The target is a DZIP3-like HEPN domain-containing protein from Mytilus, possibly a single domain of it.

Target sequence: MATQDNLRCARCYMAIADVFSRIMQDLISMHGKTPHEVYELVMNDPTFFKPLNRTELNMVNALRKGTFENLDLSIIYKIFKHFKAVKFVPKPTNGWGKYPSENETNIGDDVERMRIARNRFCHKTRAITDEGEFDDFFTDFTNMCVRLDKQLNKNPIYGHQQAMETLKTTPLSTDQAERYLEARQKVEDLQGRSSNGDVRSG

Starting nanobody, numbered sequentially along the chain: QVQLQESGGGLVQAGGSLRLSCAGSGRTFSTYRMAWFRQAPGKEREFVSSISTDGSTTVYRDSVKGRFTIARDNAANAVYLQMNSLKPEDTAVYYCAARKIPFDWSYWGQGTQVTVSS

This is the structural model for those sequences.
């Protein structure tokens, strides 16, 4: 049976898996390249596509359907960071791969916030989140969504701020919570394997 | 890197007040979100309150809202927890902690004991 700490963890993962991914989809769409043009960009660069795992390649191949909706946060971040000359979004203040200071709030900084939050959240050893840490997370990332909704010209009723506020409080069934916690565990397993071989090779 | 040292704990009767201080070292203190956690005997460590780098955003666990106030003074490299209307349930070791990344509290003080007698 899921505890309140487990339910809070599931809600944080729902925000990361669903809201952050939707934000990233809006950001890549805002640039103006079509999904087909992004597909060609990626598939014409073997240094980008050859390291992709099967799941990532399936997401990239889905671009041929004419939508960004099948891309997750991780693959869109890789596209932003790899194809710097395209300038999909403004560059993070301290460069790609570095966590911004709280007062550094351009779009690239917020992309880094989302990426790093996902990575750290998936490294947690237990699927629990304390009440105060939960409130801390939702306060920070709802404020981020206020900034990004303005940049994306989102209607306040259907914007990402509203999605975060809804996720924080809407009743969550045990089945939904368990599915998200299982998905988090699988990402943690893959991230440990993939991130060690891909990100920040040194 | 930041080093943290708590002070101000002690024994107080229910209804009383204490002010905890956390002295930070290092030139980057002002770049960290700061928090207080506490741990009662036999219980897991729990979040109490946090404060953003410039002090503009604070978060409190529900059980301390209205009774506890977190503040920071970046010029003094310090964080404070004013604890009013103390209850026996507030008895714990209180820890100061620092982070930049959500869920990643990397730096901790040694803790200061707060004991609230009935």
């Amino acid at each position: 049976m899921a505890t309140q700490d487990n339910l809070r963890c599931a809600r944080c993962y729902m925000a990361i898996a669903d809201v952050f991914s939707r934000i990233m989809q809006d950001l890549i769409s805002m640039h103006g390249k079509t999904p087909h043009e992004v597909y060609e960009l990626v598939m014409n660069d073997p240094t980008f596509f050859k390291p992709l795992n099967r799941t990532e390649l399936n997401m990239v191949n889905a671009l041929r359907k004419g939508t960004f909706e099948n891309l997750d946060l991780s693959i869109i971040y890789k596209i932003f960071k790899h194809f710097k000359a395209v300038k999909f979004v403004p560059k993070p203040t301290n460069g790609w791969g570095k966590y911004p200071s709280e007062n550094e709030t351009n779009i690239g900084d917020d992309v880094e916030r989302m990426r790093i939050a996902r990575n750290r959240f998936c490294h947690k050893t237990r699927a629990i989140t304390d009440e105060g840490e939960f409130d801390d997370f939702f306060t920070d990332f709802t404020n981020m969504c206020v900034r990004l909704d303005k940049q994306l010209n989102k209607n306040p009723i259907y914007g990402h701020q509203q999605a975060m506020e809804t996720l924080k409080t809407t009743p969550l069934s045990t089945d939904q919570a368990e599915r998200y916690l299982e998905a988090r565990q699988k990402v943690e397993d893959l991230q440990g394997r993939s991130s060690n071989g891909d990100v920040r090779s040194g | 890197q930041v080093q943290l040292q708590e002070s101000g704990g002690g024994l107080v009767q229910a209804g009383g007040s204490l002010r905890l201080s956390c002295a930070g070292s290092g030139r980057t203190f002002s770049t960290y979100r700061m928090a207080w956690f506490r741990q009662a005997p036999g219980k897991e460590r729990e979040f109490v309150s946090s404060i953003s780098t410039d002090g503009s955003t604070t978060v409190y666990r529900d059980s301390v809202k209205g009774r506890f106030t977190i503040a920071r003074d970046n010029a003094a490299n310090a964080v404070y927890l004013q604890m009013n209307s103390l209850k026996p349930e507030d008895t714990a070791v209180y820890y100061c902690a620092a982070r930049k990344i959500p869920f990643d509290w990397s730096y901790w003080g040694q803790g200061t004991q707060v004991t609230v007698s009935s």

All structures were modelled rather than measured, so every effect on binding is a prediction.

## Variant 1

R33Y, S50R and V59L were made in the starting nanobody, the first reference. Arg33 had formed salt bridges with target Glu102, Asp136 and Asp140, Ser50 had hydrogen-bonded to Asp136, and Val59 had packed against Asp135, Asp136 and Thr139.

Here the substitutions sharply lowered predicted binding. No reliable pose emerged. Losing a positive charge while adding bulk around target Asp136 may have been responsible.

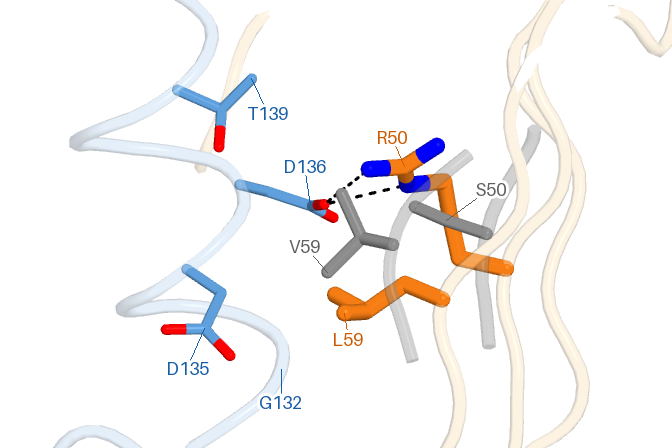
V59L and S50R near target Asp135, Asp136 and Thr139, with old side chains gray, new ones orange and target residues blue. Each close-up shows one of several predicted models, with close polar atoms joined by dashes; the discussion ignores those that don't recur across predictions.

## Variant 2

S52P, K100T and I101V changed CDR2 and CDR3. Ser52 had grazed target Glu102, Lys100 had grazed Tyr99, and Ile101 had rested on Tyr99 and Arg120.

By the model's reckoning, this variant was a weaker binder than the reference. Pro52 still brushed Glu102, Thr100 packed on Tyr99, and Val101 added target Ile116 to its partners. These contacts did not explain the decline.

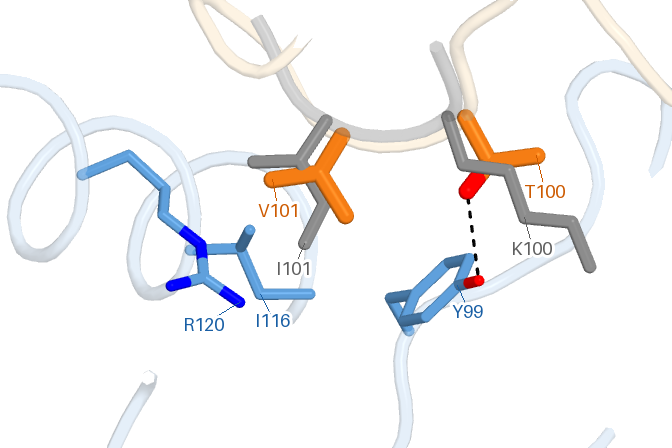
I101V and K100T beside target Tyr99, Ile116 and Arg120.

## Variant 3

R99Y and D104E altered two CDR3 charges. Arg99 had paired with target Asp136 and Asp140, and Asp104 with target Arg120.

With these substitutions, the modelled binder appeared to bind much less tightly. Glu104 kept its salt bridge, but the binder's new Tyr99 only packed against and hydrogen-bonded to Asp136. Binder Arg33, Ser50 and Asp62 also lost polar contacts. A neutral ring was probably a poor replacement for a cation facing two carboxylates.

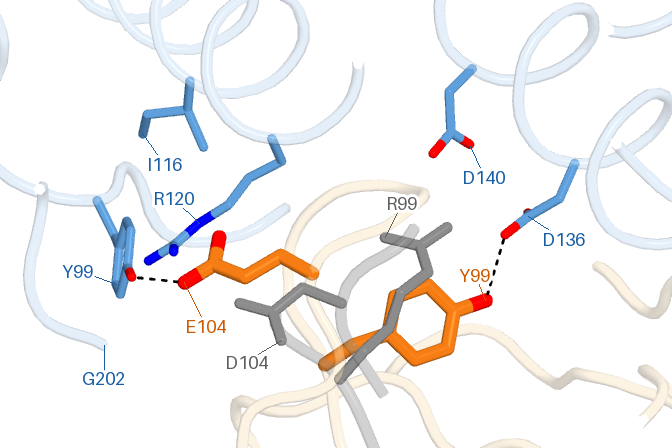
R99Y and D104E with target Arg120, Asp136 and Asp140.

## Variant 4

S50R, R99E and F103K came next. Ser50 and Arg99 had both engaged target Asp136, with Arg99 also reaching Asp140, while Phe103 had lain against target Phe121, Lys124 and Phe137.

Here predicted binding fell steeply, and the model could not place the binder with confidence. Glu99 would presumably repel the aspartates, and Lys103 would bring a charge into a largely aromatic patch.

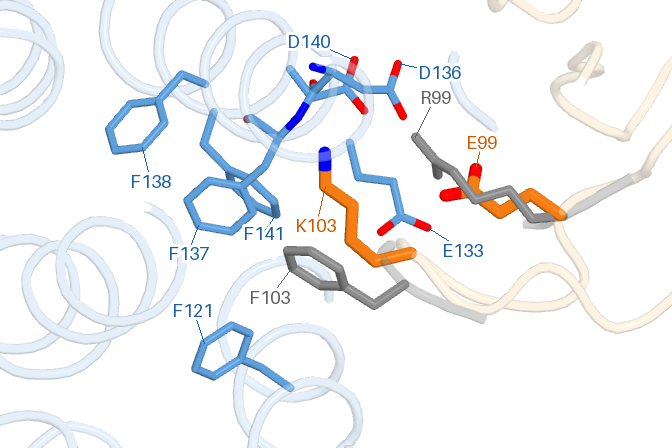
F103K and R99E, laid onto the reference pose, near target Phe121, Asp136, Phe137 and Asp140.

## Variant 5

V59A shortened the side chain lying on target Asp135, Asp136 and Thr139. R99K exchanged the cation that bridged Asp136 and Asp140.

The model rated this variant a far weaker binder than the reference. Lys99 kept both salt bridges, but Ala59 made no lasting contact and the pose shifted. CDR3 gained packing on target Ile116 and Ala117, while binder Ser50 and Thr53 lost their hydrogen bonds. Valine's bulk or arginine's broader bonding geometry may have helped seat the binder.

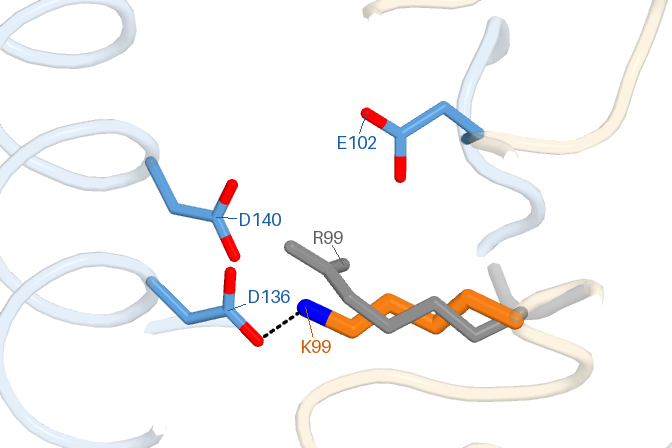
R99K with target Glu102, Asp136 and Asp140, the old binder laid onto the new pose.

## Variant 6

S52L, R99S and W105N were combined. Ser52 had lightly touched target Glu102, and Trp105 had skimmed Glu133 and Asp136. Arg99 had held its two aspartate salt bridges.

With this set, predicted binding was much weaker, and the pose was uncertain. Serine could not supply arginine's reach or charge, a likely cost, although the other substitutions may have contributed.

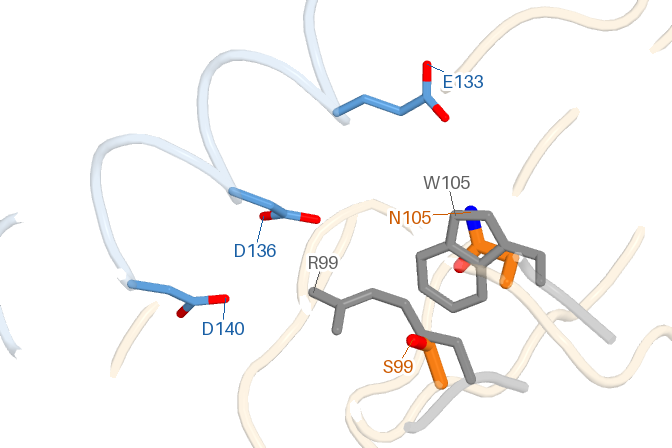
R99S and W105N near target Glu133, Asp136 and Asp140.

## Variant 7

R33P, T53Y and D104A touched all three CDRs. Arg33 had paired with target Glu102, Asp136 and Asp140, Thr53 had hydrogen-bonded to and packed on Glu102, and Asp104 had paired with Arg120.

Here the substitutions greatly reduced expected binding, leaving no dependable pose. Two charged partners were removed at once, and tyrosine may have crowded the target loop carrying Glu102.

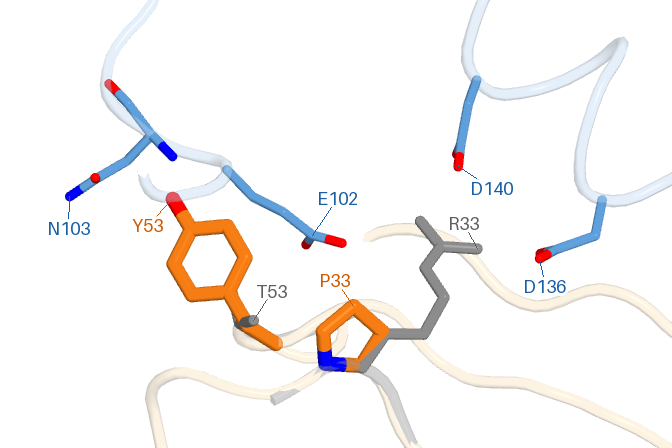
R33P and T53Y, laid onto the reference pose, near target Glu102, Asn103, Asp136 and Asp140.

## Variant 8

R33K, S52N and K100R were tried together. Arg33 had bridged the same three target acids, while Ser52 and Lys100 had only grazed target Glu102 and Tyr99, respectively.

By the model's reckoning, this variant was a stronger binder, and it became the reference. Lys33 kept the bridges to Asp136 and Asp140 but not Glu102, against which Asn52 now packed. Arg100 still only brushed Tyr99. Preserving the charge while filling space beside Glu102 may have helped.

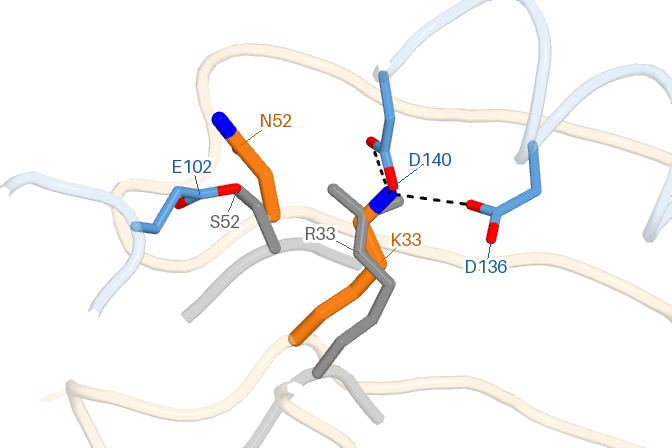
R33K and S52N with target Glu102, Asp136 and Asp140.

## Variant 9

T53K, I101D and D104Q were made in the new reference. Thr53 had hydrogen-bonded to target Glu102, Ile101 had packed on Tyr99, Ile116 and Arg120, and Asp104 had paired with Arg120.

With these changes, the binder was predicted to bind far less tightly and had no convincing pose. Asp101 would put a carboxylate on a largely nonpolar surface, and lysine may have been too long for position 53.

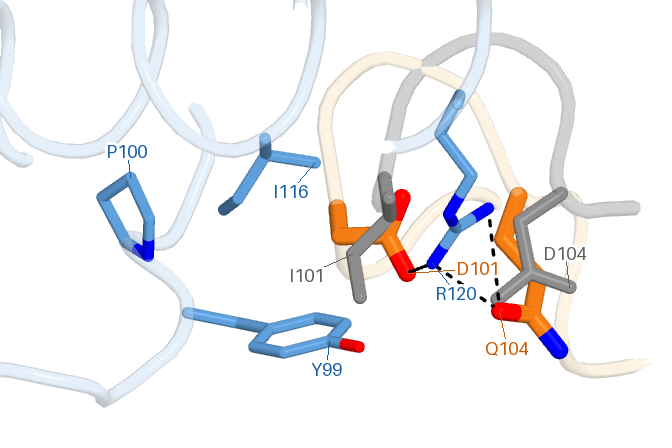
I101D and D104Q near target Tyr99, Pro100, Ile116 and Arg120.

## Variant 10

T57S, R99I and F103L followed. Thr57 had made glancing contact with target Thr139 and Asn143, Arg99 had bridged Asp136 and Asp140, and Phe103 had packed on Phe121 and Phe137.

Here computed binding dropped heavily, and no trustworthy pose was found. Isoleucine could not pair with the aspartates, and leucine may have filled the aromatic patch less well.

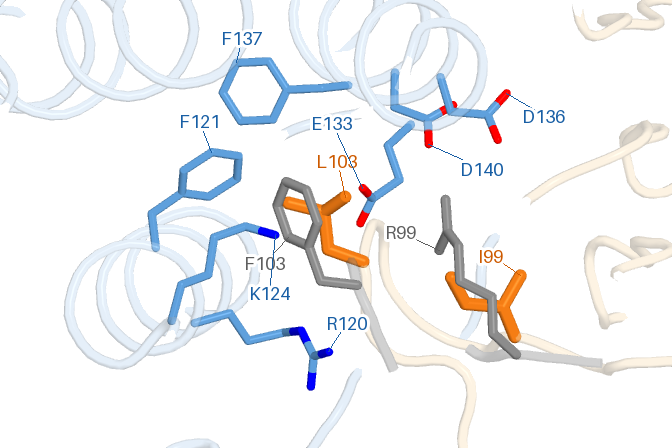
F103L and R99I near target Phe121, Asp136, Phe137 and Asp140.

## Variant 11

T53S, W105Y and S106E were introduced. Thr53 had packed on and hydrogen-bonded to target Glu102, Trp105 had skimmed Glu133 and Asp136, and Ser106 had had no consistent partner.

The model judged this variant a stronger binder than the reference, which it replaced. Ser53 kept the Glu102 contacts, Tyr105 hydrogen-bonded to Asp136, and Glu106 brushed target Tyr99. Binder Thr31 gained packing on Ser101 and a backbone hydrogen bond with Glu102. Lys33 now packed on Glu102 in place of Asn52, and Ile101 left Arg120. The added hydrogen bonds plausibly outweighed the lost packing.

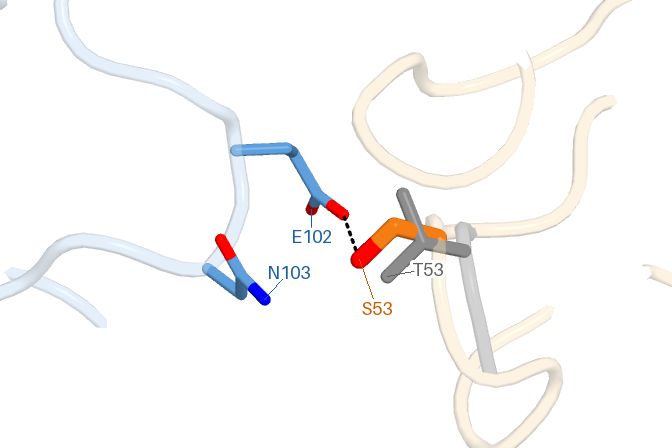
T53S beside target Glu102 and Asn103.

## Variant 12

R100S, I101V and P102R changed the middle of CDR3. In the updated reference, Arg100 had rested on target Tyr99, Ile101 on Tyr99, Pro100, Arg113, Ile116 and Ala117, and Pro102 on Phe137, Asp140 and Phe141.

With these substitutions, the modelled binder appeared to bind much less tightly. The pose moved: Ser100 lost contact, Val101 kept only Tyr99, and Arg102 turned to hydrogen-bond with that tyrosine. Binder Thr31 also lost its contacts. New polar bonds from binder Thr57 and Arg99 apparently could not offset the lost nonpolar packing.

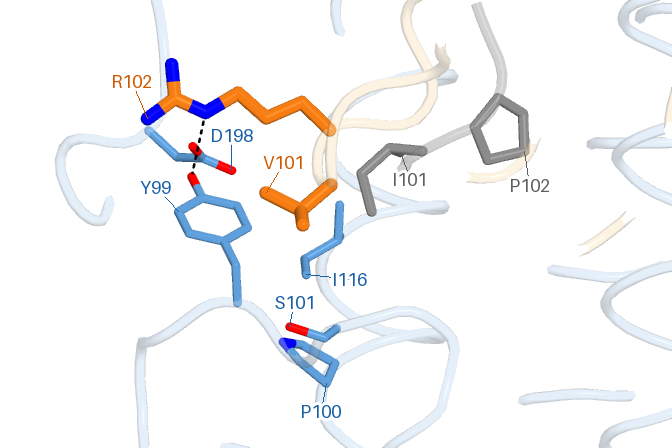
I101V and P102R near target Tyr99, Pro100 and Ile116, the old binder laid onto the new pose.

## Variant 13

P102M replaced the proline lying on target Phe137, Asp140 and Phe141. D104N neutralized the aspartate that had hydrogen-bonded to target Tyr99 and paired with Arg120.

Here predicted binding held roughly steady, and the reference was retained. Met102 packed on Arg113, Asp140 and Phe141, while Asn104 had no stable contact. Binder Thr57 gained a hydrogen bond to Asn143 and Arg99 a bridge to Glu102, while Thr31 traded its contacts for packing on Asn103. The Arg120 bridge thus seemed dispensable here, perhaps because the new contacts compensated.

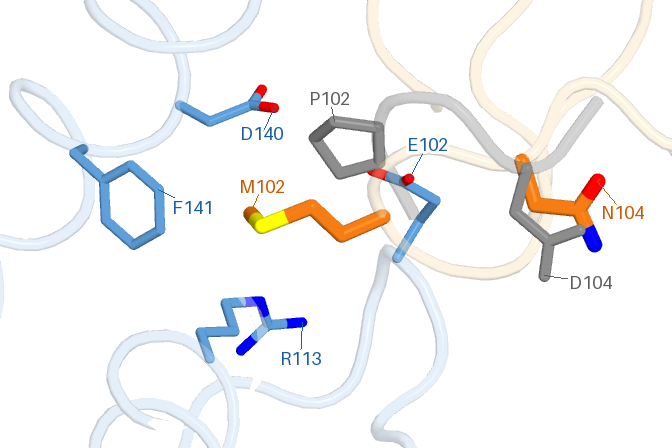
P102M and D104N near target Arg113, Asp140 and Phe141, the old binder laid onto the new pose.

## Variant 14

T31R, V59Y and E106V were combined. Thr31 had packed on target Ser101 and bonded to the Glu102 backbone, Val59 had covered Asp135, Asp136 and Thr139, and Glu106 had grazed Tyr99.

By the model's reckoning, this variant bound far more weakly than the reference. Arg31 only brushed Glu102, Val106 made no lasting contact, and Tyr59 engaged only Asp135, through packing and a hydrogen bond. Binder Phe37, Phe47 and Ser50 lost contacts with Glu133 or Asp136, suggesting that the larger side chains pushed the binder off that helix.

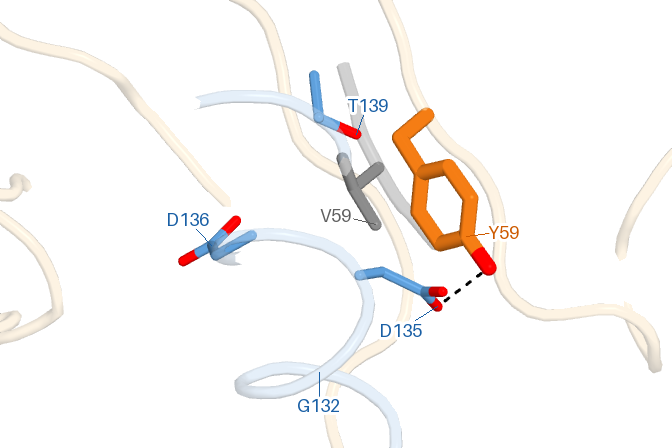
V59Y with target Gly132, Asp135, Asp136 and Thr139.

## Variant 15

T31G and M34L changed CDR1. Thr31 had contacted target Ser101 and the Glu102 backbone, whereas Met34 had made no regular contact with the target.

With this pair, the modelled binder appeared to bind more tightly, and both substitutions were kept. Gly31 preserved the backbone hydrogen bond, and Leu34 made no steady contact. Binder Lys33 lost its packing on Glu102, and Tyr105 its bond to Asp136. The contacts did not account for the gain, which might reflect a better-settled CDR1.

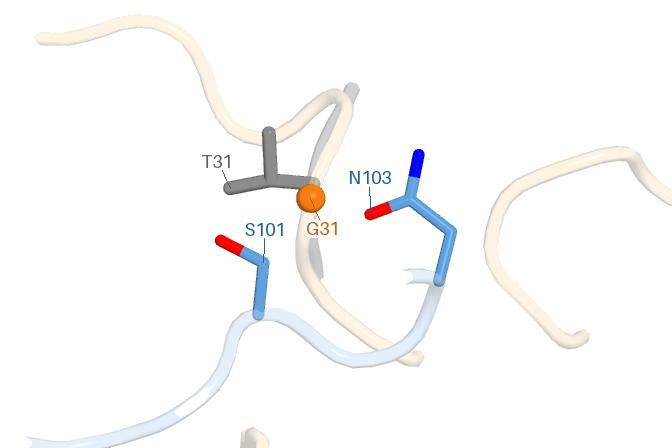
T31G beside target Ser101 and Asn103.

## The resulting design

Variant 15 was the best overall, with a confidently modelled interface and much stronger predicted binding than the start. It carried T31G, R33K, M34L, S52N, T53S, K100R, W105Y and S106E.

Final sequence: QVQLQESGGGLVQAGGSLRLSCAGSGRTFSGYKLAWFRQAPGKEREFVSSINSDGSTTVYRDSVKGRFTIARDNAANAVYLQMNSLKPEDTAVYYCAARRIPFDYEYWGQGTQVTVSS

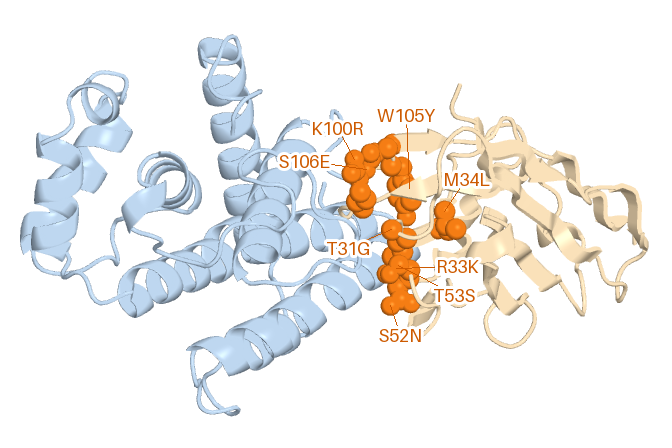
The final complex, with the target pale blue, the binder pale orange and side chains that differ from the start as orange spheres.

## What the target wants

Substitutions were always made in groups, so preferences at single positions remained inferences. The predictions favored positive charges at binder positions 33 and 99, facing target Asp136 and Asp140. Lysine served at 33, but every variant that replaced Arg99 fared much worse, even with lysine.

They also favored nonpolar CDR3 side chains: Ile101 against target Tyr99, Ile116 and Ala117, proline or possibly methionine at 102 against Phe141, and Phe103 against Phe121 and Phe137. Binder Asp104 paired with Arg120, although one variant did without that bridge.

Compact residues suited the remaining close contacts, with binder Gly31 and Ser53 bonding to target Glu102, Ser50 bonding to Asp136, and Val59 lying along the same helix. The untested framework added packing from Phe37 and Phe47, and salt bridges from Glu44 to target Arg126 and from Arg61 to Asp130 and Glu131.

The predictions argued against removing the charge at binder position 33 or 99, introducing charges at 101 to 103, resizing Val59, or placing bulky side chains at 31, 50 and 53.